The antibody Fv covers a compact surface on an excisionase family DNA-binding protein from Novosphingobium: a helix, the turn after it, the start of the next helix, and neighbouring patches from either end of the chain. Every structure and effect on binding described here comes from computation, not experiment.

Target: MTYKGPDKIEPAYGDVRTTCARYGWGKTLTYELLRDQKIRAVKCGRKTLIEFASVEEYLTTLPTFGRGQAGS

Starting binder: VH: EVQLQQSGPELVQPGASVKISCKTSGYNFTSYMMHWVKQSHGKSLEWIGGIQPFIGFASYKQSFKDKATLTVDKSSSTAYMELNSLTSEDSAVYYCATYGPKYWGQGTLVTVSA VL: DILLTQSPAILSVSPGERVSFSCRASQSIDDDLHWFQQRINGSPRLLIEYASELESGIPSRFSGSGSGTDFTLTINSVESEDIADYYCQQDEDLPYTFGSGTKLEIK

Here is the predicted structure of the unmutated complex.
Amino acid sequence: MTYKGPDKIEPAYGDVRTTCARYGWGKTLTYELLRDQKIRAVKCGRKTLIEFASVEEYLTTLPTFGRGQAGS
Amino acid sequence: EVQLQQSGPELVQPGASVKISCKTSGYNFTSYMMHWVKQSHGKSLEWIGGIQPFIGFASYKQSFKDKATLTVDKSSSTAYMELNSLTSEDSAVYYCATYGPKYWGQGTLVTVSA
Amino acid sequence: DILLTQSPAILSVSPGERVSFSCRASQSIDDDLHWFQQRINGSPRLLIEYASELESGIPSRFSGSGSGTDFTLTINSVESEDIADYYCQQDEDLPYTFGSGTKLEIK
């Protein structure tokens, strides 16, 4: 398989394992946030796909946001 | 091939600060949390914290909140950890790790001499 | 914090023997238990992901089993290059935690 395009487009959704790897938290917190409607997901067949933008929105509301903020 | 290349060993005085770099290649740097792990002499591995390079969000284990500061430079695909106010208890090997963490740097030895 | 208890601290076996490493979690972590090998002067190397999923490039003599609180890493025929420390790690909940390790020695 040959990949030819740039890999600049960030994925919009991911399953629970991918979300944990991406944002550095565990499955317990992820399901708690889904249950409490703090983050959003869609169903794709039997899969639960978490909307990354909703995770990022949630993170900006936390009192610790900005500590260790990335520099470029 | 995924590579995480850490900066070299540090020998520092108590009270100093050190900044360790972790230069990455072979994967999408912004797609995954970068984790930092301390390994003290005597083999314990301890998660320090992590930073998501796309949005700049960092989380820390409580015991490291006032010790470590995590930053990234997206343009060079490099993560950094600064350790402040060093004491002999901070002497350890420090690793960066990503992708879950599946990929690890080679480690950076920090020695704080009396 | 989720405590991971590894036992024994040291395993000493002959080449070709079957060996098993134990890891117990202080609460259920489902299958969010991962196994790492660390050779002397080396970085941790992922062997098993999610309790039983063998990582690409890891020899098939390694296997993992368990769920909930009790987990096992097995080497079905130990080779000399397997001399290392072995750690379990959980990512079910923050902070991520590691076991204290089991050292494998070859007689």
């Amino acid at each position: 398989m040959t990949y030819k395009g740039p890999d600049k487009i960030e994925p919009a959704y991911g399953d629970v394992r991918t979300t944990c790897a991406r944002y550095g938290w565990g499955k317990t917190l992820t399901y708690e946030l889904l249950r409490d409607q703090k983050i959003r997901a869609v169903k794709c067949g039997r899969k639960t796909l978490i909307e990354f933008a909703s995770v990022e929105e949630y993170l900006t509301t936390l009192p610790t946001f900005g500590r260790g903020q990335a520099g470029s | 091939e995924v590579q995480l290349q850490q900066s070299g060993p540090e020998l520092v005085q108590p009270g100093a600060s050190v900044k360790i770099s972790c230069k990455t290649s072979g994967y999408n740097f912004t797609s995954y949390m970068m984790h930092w792990v301390k390994q003290s002499h005597g083999k314990s591995l301890e998660w320090i914290g992590g930073i998501q390079p796309f949005i700049g969000f960092a989380s820390y284990k409580q015991s490291f909140k006032d010790k470590a500061t995590l930053t990234v430079d997206k343009s060079s695909s490099t993560a950094y950890m600064e350790l402040n106010s060093l004491t002999s208890e901070d002497s350890a090997v420090y690793y960066c790790a990503t992708y879950g963490p599946k990929y690890w740097g080679q480690g950076t030895l920090v020695t704080v001499s009396a | 914090d989720i405590l991971l208890t590894q036992s024994p601290a040291i395993l000493s076996v002959s080449p070709g023997e079957r060996v098993s490493f134990s890891c117990r979690a202080s609460q259920s972590i489902d299958d969010d238990l991962h196994w790492f090998q660390q050779r002397i002067n080396g970085s941790p190397r992922l062997l098993i992901e999610y309790a039983s999923e063998l990582e690409s490039g890891i020899p098939s003599r390694f296997s993992g089993s368990g769920s909930g609180t009790d987990f096992t890493l097995t080497i079905n025929s130990v080779e000399s290059e397997d001399i290392a420390d072995y750690y379990c790690q959980q990512d079910e909940d923050l902070p991520y935690t590691f076991g204290s390790g089991t050292k494998l020695e070859i007689k």

Binder residues carry H: or L: for the heavy or light chain, numbered sequentially along each, and unprefixed residues are the target's. At the start, the heavy chain meets Glu10, Ala21 to Gly24, and the patch around Glu56 and Leu59. The light chain faces Trp25 and Thr28 and sets acidic side chains against Arg17 and Lys27. Each mutant is made from and compared with the reference, the best design so far.

## Mutant 1

For L:p.Tyr50Glu with L:p.Glu92His, the model expects binding to fall sharply. In the reference, L:Tyr50 lies against Arg17, and L:Glu92 hydrogen-bonds to Thr28 through both backbone and side chain. The mutant cannot be placed reliably, so the loss of either the ring or the carboxylate could be responsible.

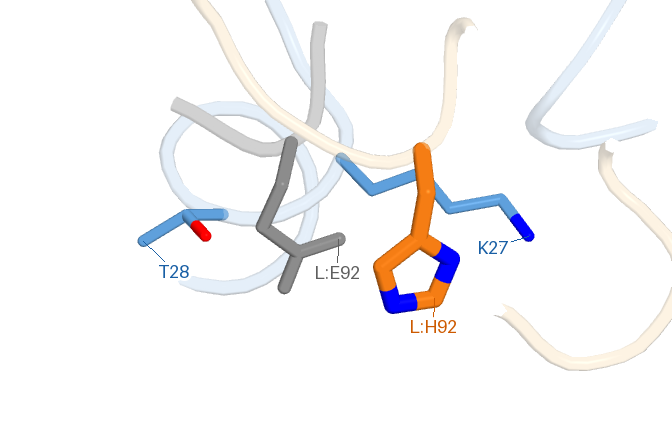
L:p.Glu92His beside Lys27 and Thr28, with the old side chain gray, the new one orange and target residues blue. In every panel, a dashed line is a polar contact in that particular model; some don't hold up in repeat predictions, and the text doesn't count them.

## Mutant 2

Carrying H:p.Tyr99Met and L:p.Leu94Arg, the binder is predicted to bind better. Position L:94 trades packing on Trp25 for a hydrogen bond to the Gly24 backbone, plausibly because arginine can reach an exposed carbonyl in the turn. H:Met99 only grazes Ala21, where tyrosine had no lasting contact. Both mutations enter the reference, their separate shares unknown.

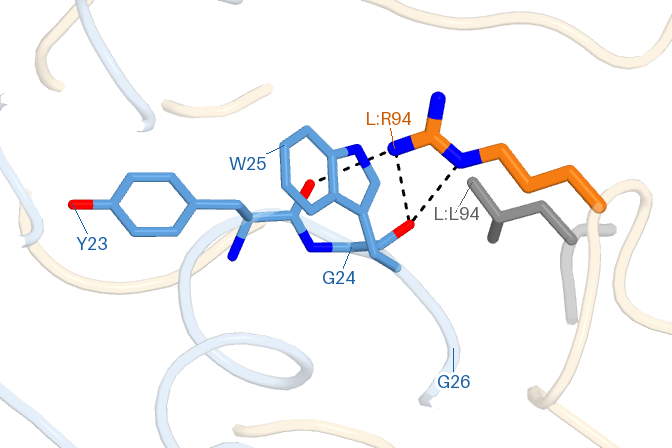
L:p.Leu94Arg beside Tyr23, Gly24, Trp25 and Gly26.

## Mutant 3

All told, the L:p.Tyr50Phe, L:p.Tyr96Ile mutant binds about as well as the reference in the model. L:Phe50 keeps Arg17 and adds Lys27, while L:Ile96 gives up tyrosine's hydrogen bonds to the Gly24 and Trp25 backbone. The pose shifts and the heavy chain gains contacts, which may offset that loss. Neither mutation is kept.

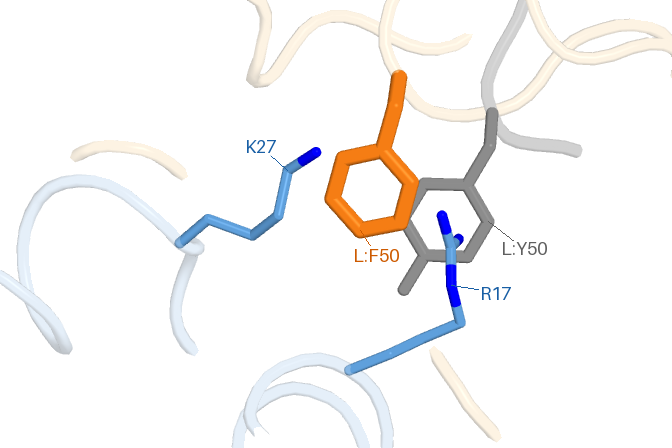
L:p.Tyr50Phe with Arg17 and Lys27.

## Mutant 4

The pair L:p.Tyr50Phe and L:p.Glu92Asp is classed as affinity-neutral by prediction. Phenylalanine still rests on Arg17, and the shorter acid still hydrogen-bonds to Thr28. Both preserve the chemistry of the contact, which probably explains the tolerance. The reference stands.

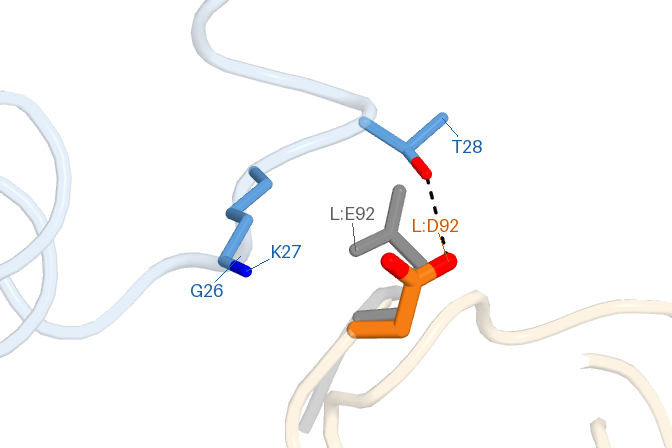
L:p.Glu92Asp near Gly26, Lys27 and Thr28.

## Mutant 5

Together, H:p.Ser31Tyr and H:p.Tyr32His greatly weaken predicted affinity. The reference uses H:Ser31 to hydrogen-bond to Glu10 and H:Tyr32 to cover Ala21 and Arg22. No dependable pose emerges for the mutant, although a bulky ring in place of serine could well crowd this part of CDR-H1.

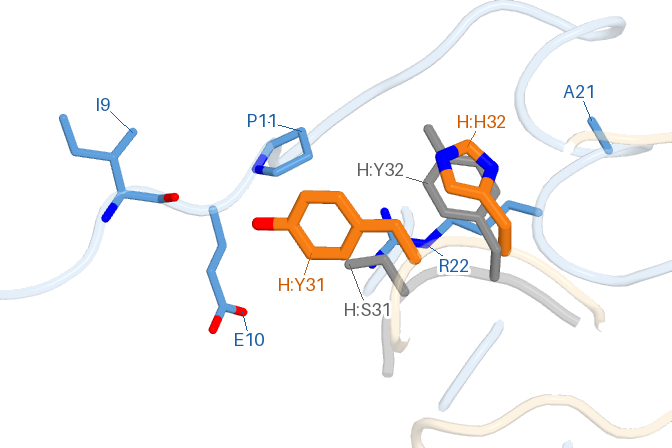
H:p.Ser31Tyr and H:p.Tyr32His near Glu10, Ala21 and Arg22.

## Mutant 6

Set against the reference, the H:p.Ser31Ile, H:p.Phe57Ala mutant shows inferior modelled binding. Isoleucine has no hydroxyl to offer Glu10, and alanine removes a ring that brushes Leu62, Thr64, Phe65 and Arg67. The hydrogen bond seems the greater loss, but the mutant's pose is too uncertain to confirm it.

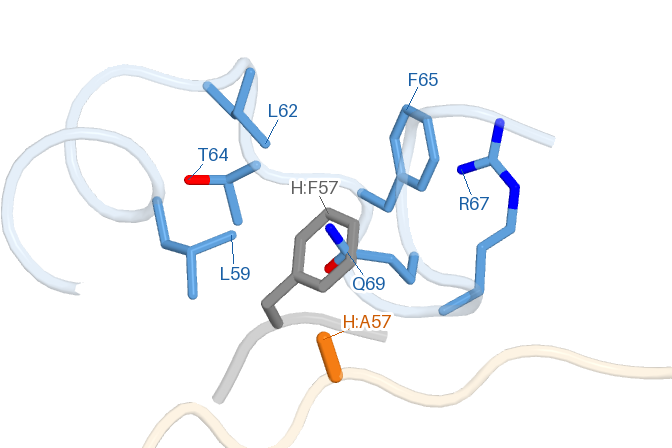
H:p.Phe57Ala near Leu59, Leu62, Thr64, Phe65 and Arg67.

## Mutant 7

With H:p.Gly26Val, H:p.Ile55Glu, H:p.Tyr103Phe and L:p.Leu94Arg's arginine replaced in turn by L:p.Arg94Trp, binding is expected to drop steeply. H:Gly26 and H:Tyr103 have no stable target contacts to lose. The other mutations put an acid where isoleucine packs against Leu59, near Glu56, and remove the arginine that bonds to Gly24. Either could hurt, but there is no reliable pose to inspect.

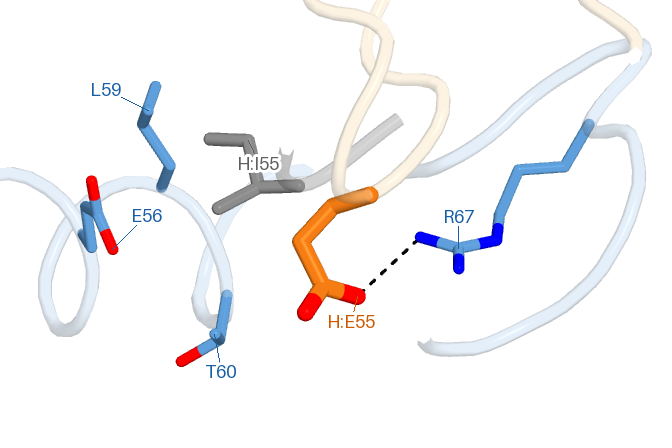
H:p.Ile55Glu near Glu56, Leu59, Thr60 and Arg67.

## Mutant 8

Bearing H:p.Gln52Leu and L:p.Tyr96Phe, the binder improves in predicted binding. H:Leu52 gives up a hydrogen bond to the Arg22 backbone but keeps Tyr23 and adds Leu59, a hydrophobic pair that should suit it. In the shifted pose, L:Phe96 rests on Gly24 instead of hydrogen-bonding to the turn. Close nonpolar fit apparently outweighs the lost bonds, and both mutations join the reference.

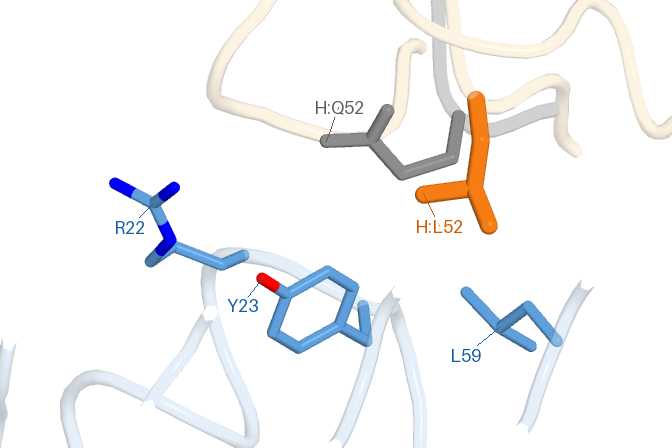
H:p.Gln52Leu with Arg22, Tyr23 and Leu59.

## Mutant 9

Overall, the mutant with H:p.Ser31Trp, H:p.Leu52Asp, H:p.Ser59Asn and L:p.Asp32Glu is computed to bind far more weakly. It alters three working contacts: serine with Glu10, leucine with Tyr23 and Leu59, and aspartate's salt bridge with Lys27. H:Ser59 has no regular partner. A charge on the hydrophobic patch is a likely liability, though the model settles on no pose.

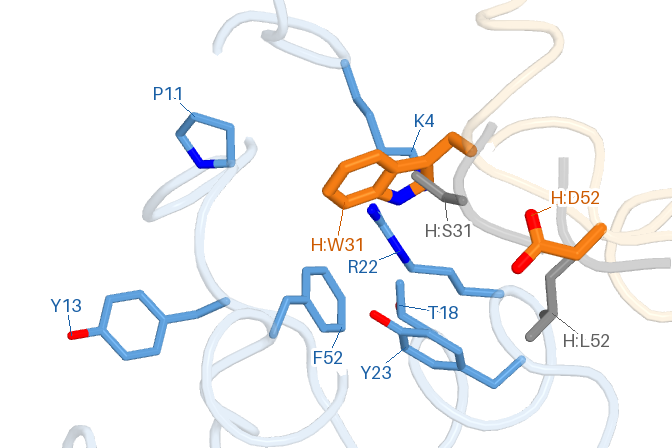
H:p.Ser31Trp and H:p.Leu52Asp near Pro11, Thr18, Arg22 and Tyr23.

## Mutant 10

The prediction classes H:p.Phe57Tyr with L:p.Arg94Glu as strongly affinity-reducing. The pose moves, and H:Tyr57 keeps Leu59 but loses Thr64. L:Arg94 hydrogen-bonds to the backbone of both Tyr23 and Gly24 in the reference, whereas glutamate merely skims Gly24. A carboxylate cannot donate to backbone carbonyls, which may explain much of the decline.

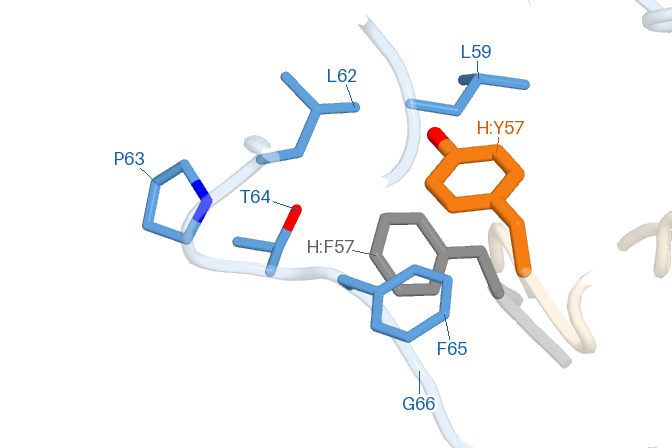
H:p.Phe57Tyr near Leu59, Leu62 and Thr64.

## Mutant 11

Combining H:p.Ala58Thr and L:p.Arg94Leu lowers modelled affinity severely. H:Thr58 gains a backbone-mediated hydrogen bond with Thr64, and the shifted pose adds packing on Leu62 and Trp25. Yet leucine, restored at L:94, hardly reaches Gly24 and forms neither of arginine's bonds. Those bonds appear to be worth more than the new contacts.

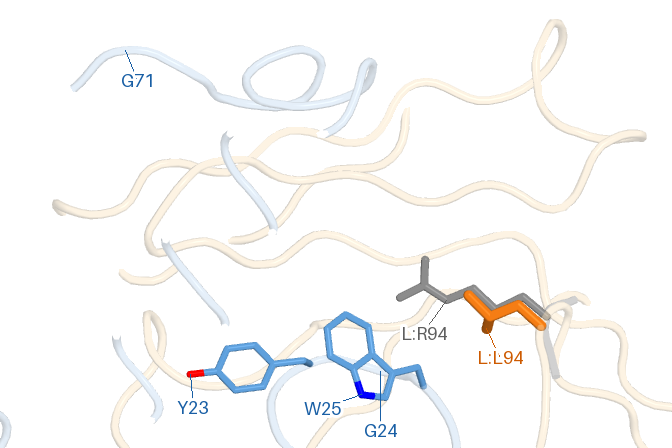
L:p.Arg94Leu beside Tyr23, Gly24 and Trp25.

## Mutant 12

Compared with the reference, the mutant with H:p.Ser31Asn, H:p.Met33Asn, L:p.Tyr50Glu and L:p.Phe96Gly has far inferior predicted binding. Besides changing Glu10's partner, it removes methionine from Tyr23 and Gly24, one ring from Arg17 and another from Gly24. Losing so much packing surface may be why no credible pose is found.

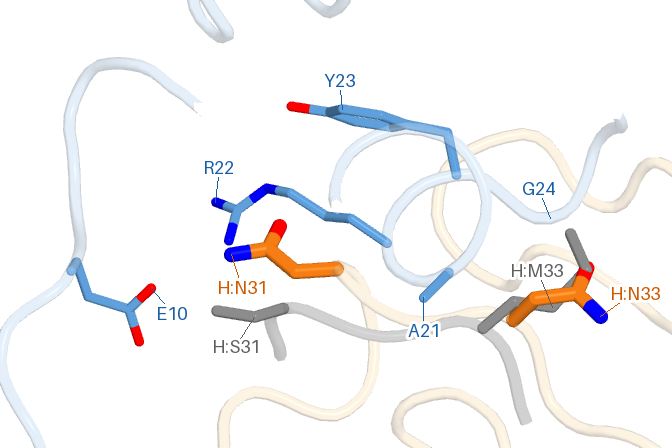
H:p.Met33Asn and H:p.Ser31Asn near Glu10, Arg22, Tyr23 and Gly24.

## Mutant 13

For H:p.Gly26Met with L:p.Tyr50Phe, the model anticipates a large fall in binding. L:Phe50 packs against Arg17 and Lys27, while H:Met26 loses glycine's faint touch on Lys8. As the pose shifts, H:Asn28 leaves Glu10 and H:Ile55 leaves Leu59, though other contacts form. Since L:Phe50 appears in two neutral mutants, suspicion falls on H:26, where glycine may permit a backbone shape that CDR-H1 needs.

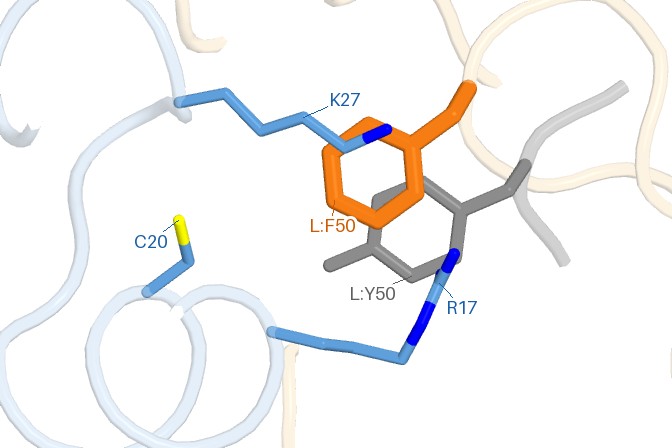
L:p.Tyr50Phe with Arg17, Cys20 and Lys27.

## Mutant 14

With H:p.Leu52Phe, H:p.Gly100Glu, L:p.Asp91Asn and L:p.Arg94Tyr, the binder's computed binding is badly impaired. H:Phe52 exchanges Leu59 for Arg22 and Glu56, and H:Glu100 only brushes Ala21 and Gly24. L:Asn91 adds contacts with Gly24 and Trp25, while L:Tyr94 lies on Trp25 and Leu62 without arginine's hydrogen bonds. The new contacts in this displaced pose seem not to replace the old anchors.

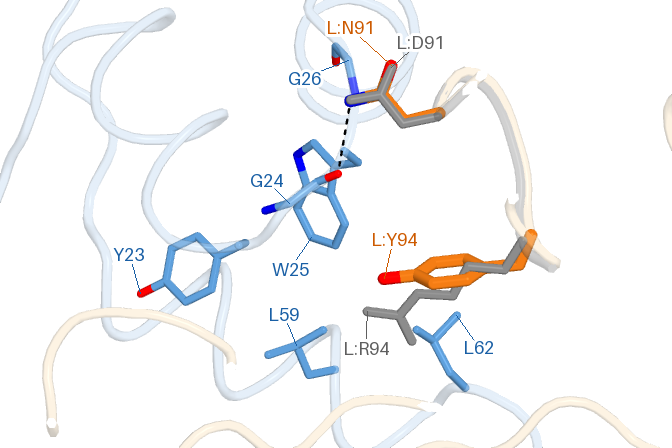
L:p.Arg94Tyr and L:p.Asp91Asn near Tyr23 to Gly26 and Leu62, with the old binder laid onto the new pose.

## Mutant 15

On balance, the H:p.Met99Phe, L:p.Asp91Ser mutant is predicted to bind more strongly. H:Phe99 still only grazes Ala21, and L:Ser91 keeps the backbone hydrogen bond with Gly26. Elsewhere, L:Phe96 gains Trp25 and H:Met33 loses Gly24. These contacts do not readily explain the gain. Both mutations pass into the reference.

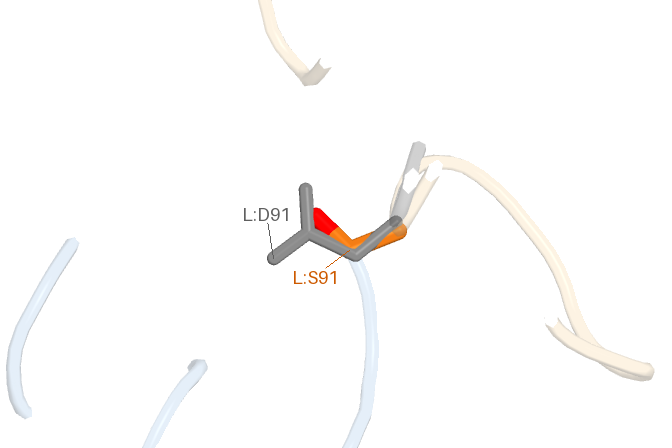
L:p.Asp91Ser, with no target residue close enough to be drawn.

## Mutant 16

The set H:p.Phe54Tyr, H:p.Phe99Val, L:p.Tyr50Leu and L:p.Glu53Asp is classed as affinity-reducing in the model. H:Tyr54 keeps Glu56 but loses Tyr23, and H:Val99 remains marginal to Ala21. L:Leu50 and L:Asp53 both hold on to Arg17, but L:Asp31 loses its salt bridge there and H:Lys102 brings a positive charge close. Poorer charge pairing around Arg17 may contribute.

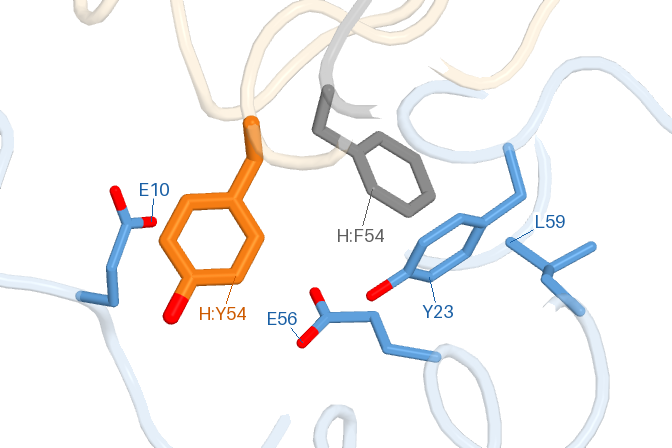
H:p.Phe54Tyr near Glu10, Tyr23, Glu56 and Leu59.

## Mutant 17

Jointly, H:p.Ile55Asn, H:p.Phe57Leu, L:p.Glu53Asp and L:p.Asp93Lys improve predicted affinity. H:Asn55 grazes Leu59 as isoleucine does, and H:Leu57 swaps packing on Thr64 for a light touch on Ala70. L:Asp53 retains the Arg17 salt bridge, and L:93 has no persistent contact either way. Nothing here clearly accounts for the improvement. All four are carried into the reference.

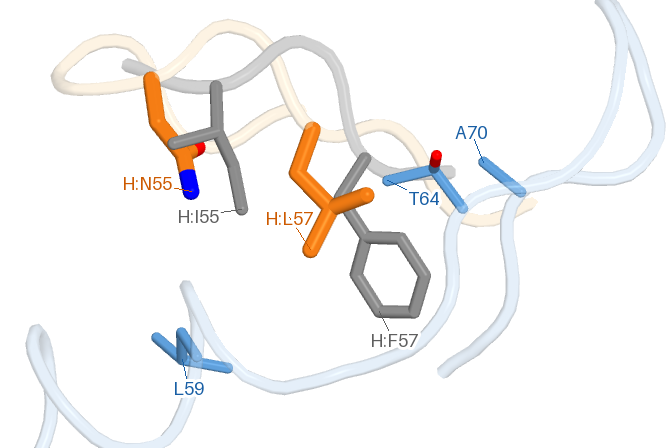
H:p.Phe57Leu and H:p.Ile55Asn near Leu59, Thr64 and Ala70.

## Mutant 18

Judged against the reference, the mutant with H:p.Ser31Pro, H:p.Leu52Phe, L:p.Tyr50Phe and L:p.Arg94Asp is far inferior in expected binding. H:Pro31 packs against Arg22 instead of bonding to Glu10, and L:Asp94 loses hold of the turn. H:Phe52 retains Tyr23 and Leu59, and L:Phe50 adds Cys20 and Lys27. The shifted pose also breaks the salt bridges from L:Asp30 to Lys27 and L:Asp31 to Arg17, so lost polar anchors probably outweigh the extra packing.

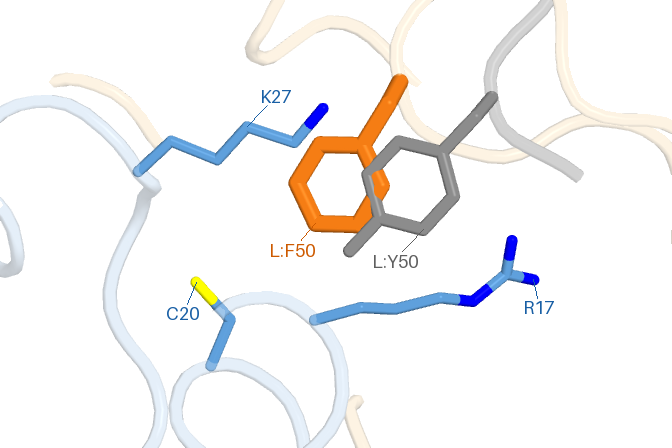
L:p.Tyr50Phe beside Arg17, Cys20 and Lys27.

## The resulting design

Mutant 17 is the best overall, with a confidently modelled interface and predicted binding far better than the start's. Relative to the start, it carries H:p.Gln52Leu, H:p.Ile55Asn, H:p.Phe57Leu, H:p.Tyr99Phe, L:p.Glu53Asp, L:p.Asp91Ser, L:p.Asp93Lys, L:p.Leu94Arg and L:p.Tyr96Phe.

Final binder: VH: EVQLQQSGPELVQPGASVKISCKTSGYNFTSYMMHWVKQSHGKSLEWIGGILPFNGLASYKQSFKDKATLTVDKSSSTAYMELNSLTSEDSAVYYCATFGPKYWGQGTLVTVSA VL: DILLTQSPAILSVSPGERVSFSCRASQSIDDDLHWFQQRINGSPRLLIEYASDLESGIPSRFSGSGSGTDFTLTINSVESEDIADYYCQQSEKRPFTFGSGTKLEIK

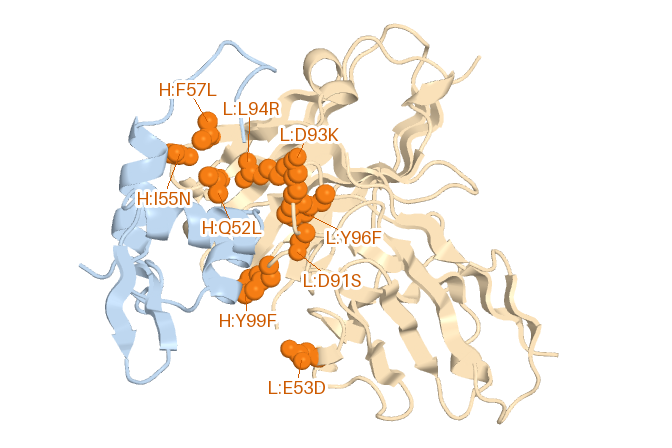
The whole final complex, with the target pale blue, the binder pale orange and side chains that differ from the start as orange spheres.

## What the target asks of a binder

No mutation is tested alone, so these preferences are inferences. At the turn from Tyr23 to Gly26, the predictions favor a long hydrogen-bond donor, L:Arg94, with L:Phe96 lying on Gly24 and Trp25 and the L:Ser91 backbone pairing with Gly26. Every mutant that replaces the arginine, whether with an acidic, aliphatic or aromatic residue, fares far worse.

Around Arg17 and Lys27, they favor acids at L:30, L:31, L:32 and L:53, together with a ring at L:50. An acid at L:92 serves Thr28. On the heavy chain, they favor small, polar H:Ser31 for Glu10, H:Tyr32 over Ala21 and Arg22, and nonpolar H:Met33, H:Leu52 and H:Phe54 across Tyr23, Glu56 and Leu59. Framework residues H:Tyr60 and H:Thr69 meet Gly68 and Arg67, but are untested.

The predictions argue against replacing H:Ser31 or H:Gly26, against aspartate or phenylalanine at H:52, and against glutamate at L:50. They also give little reason to seek extra packing when it costs the hydrogen bonds to the turn or the salt bridges to Arg17 and Lys27.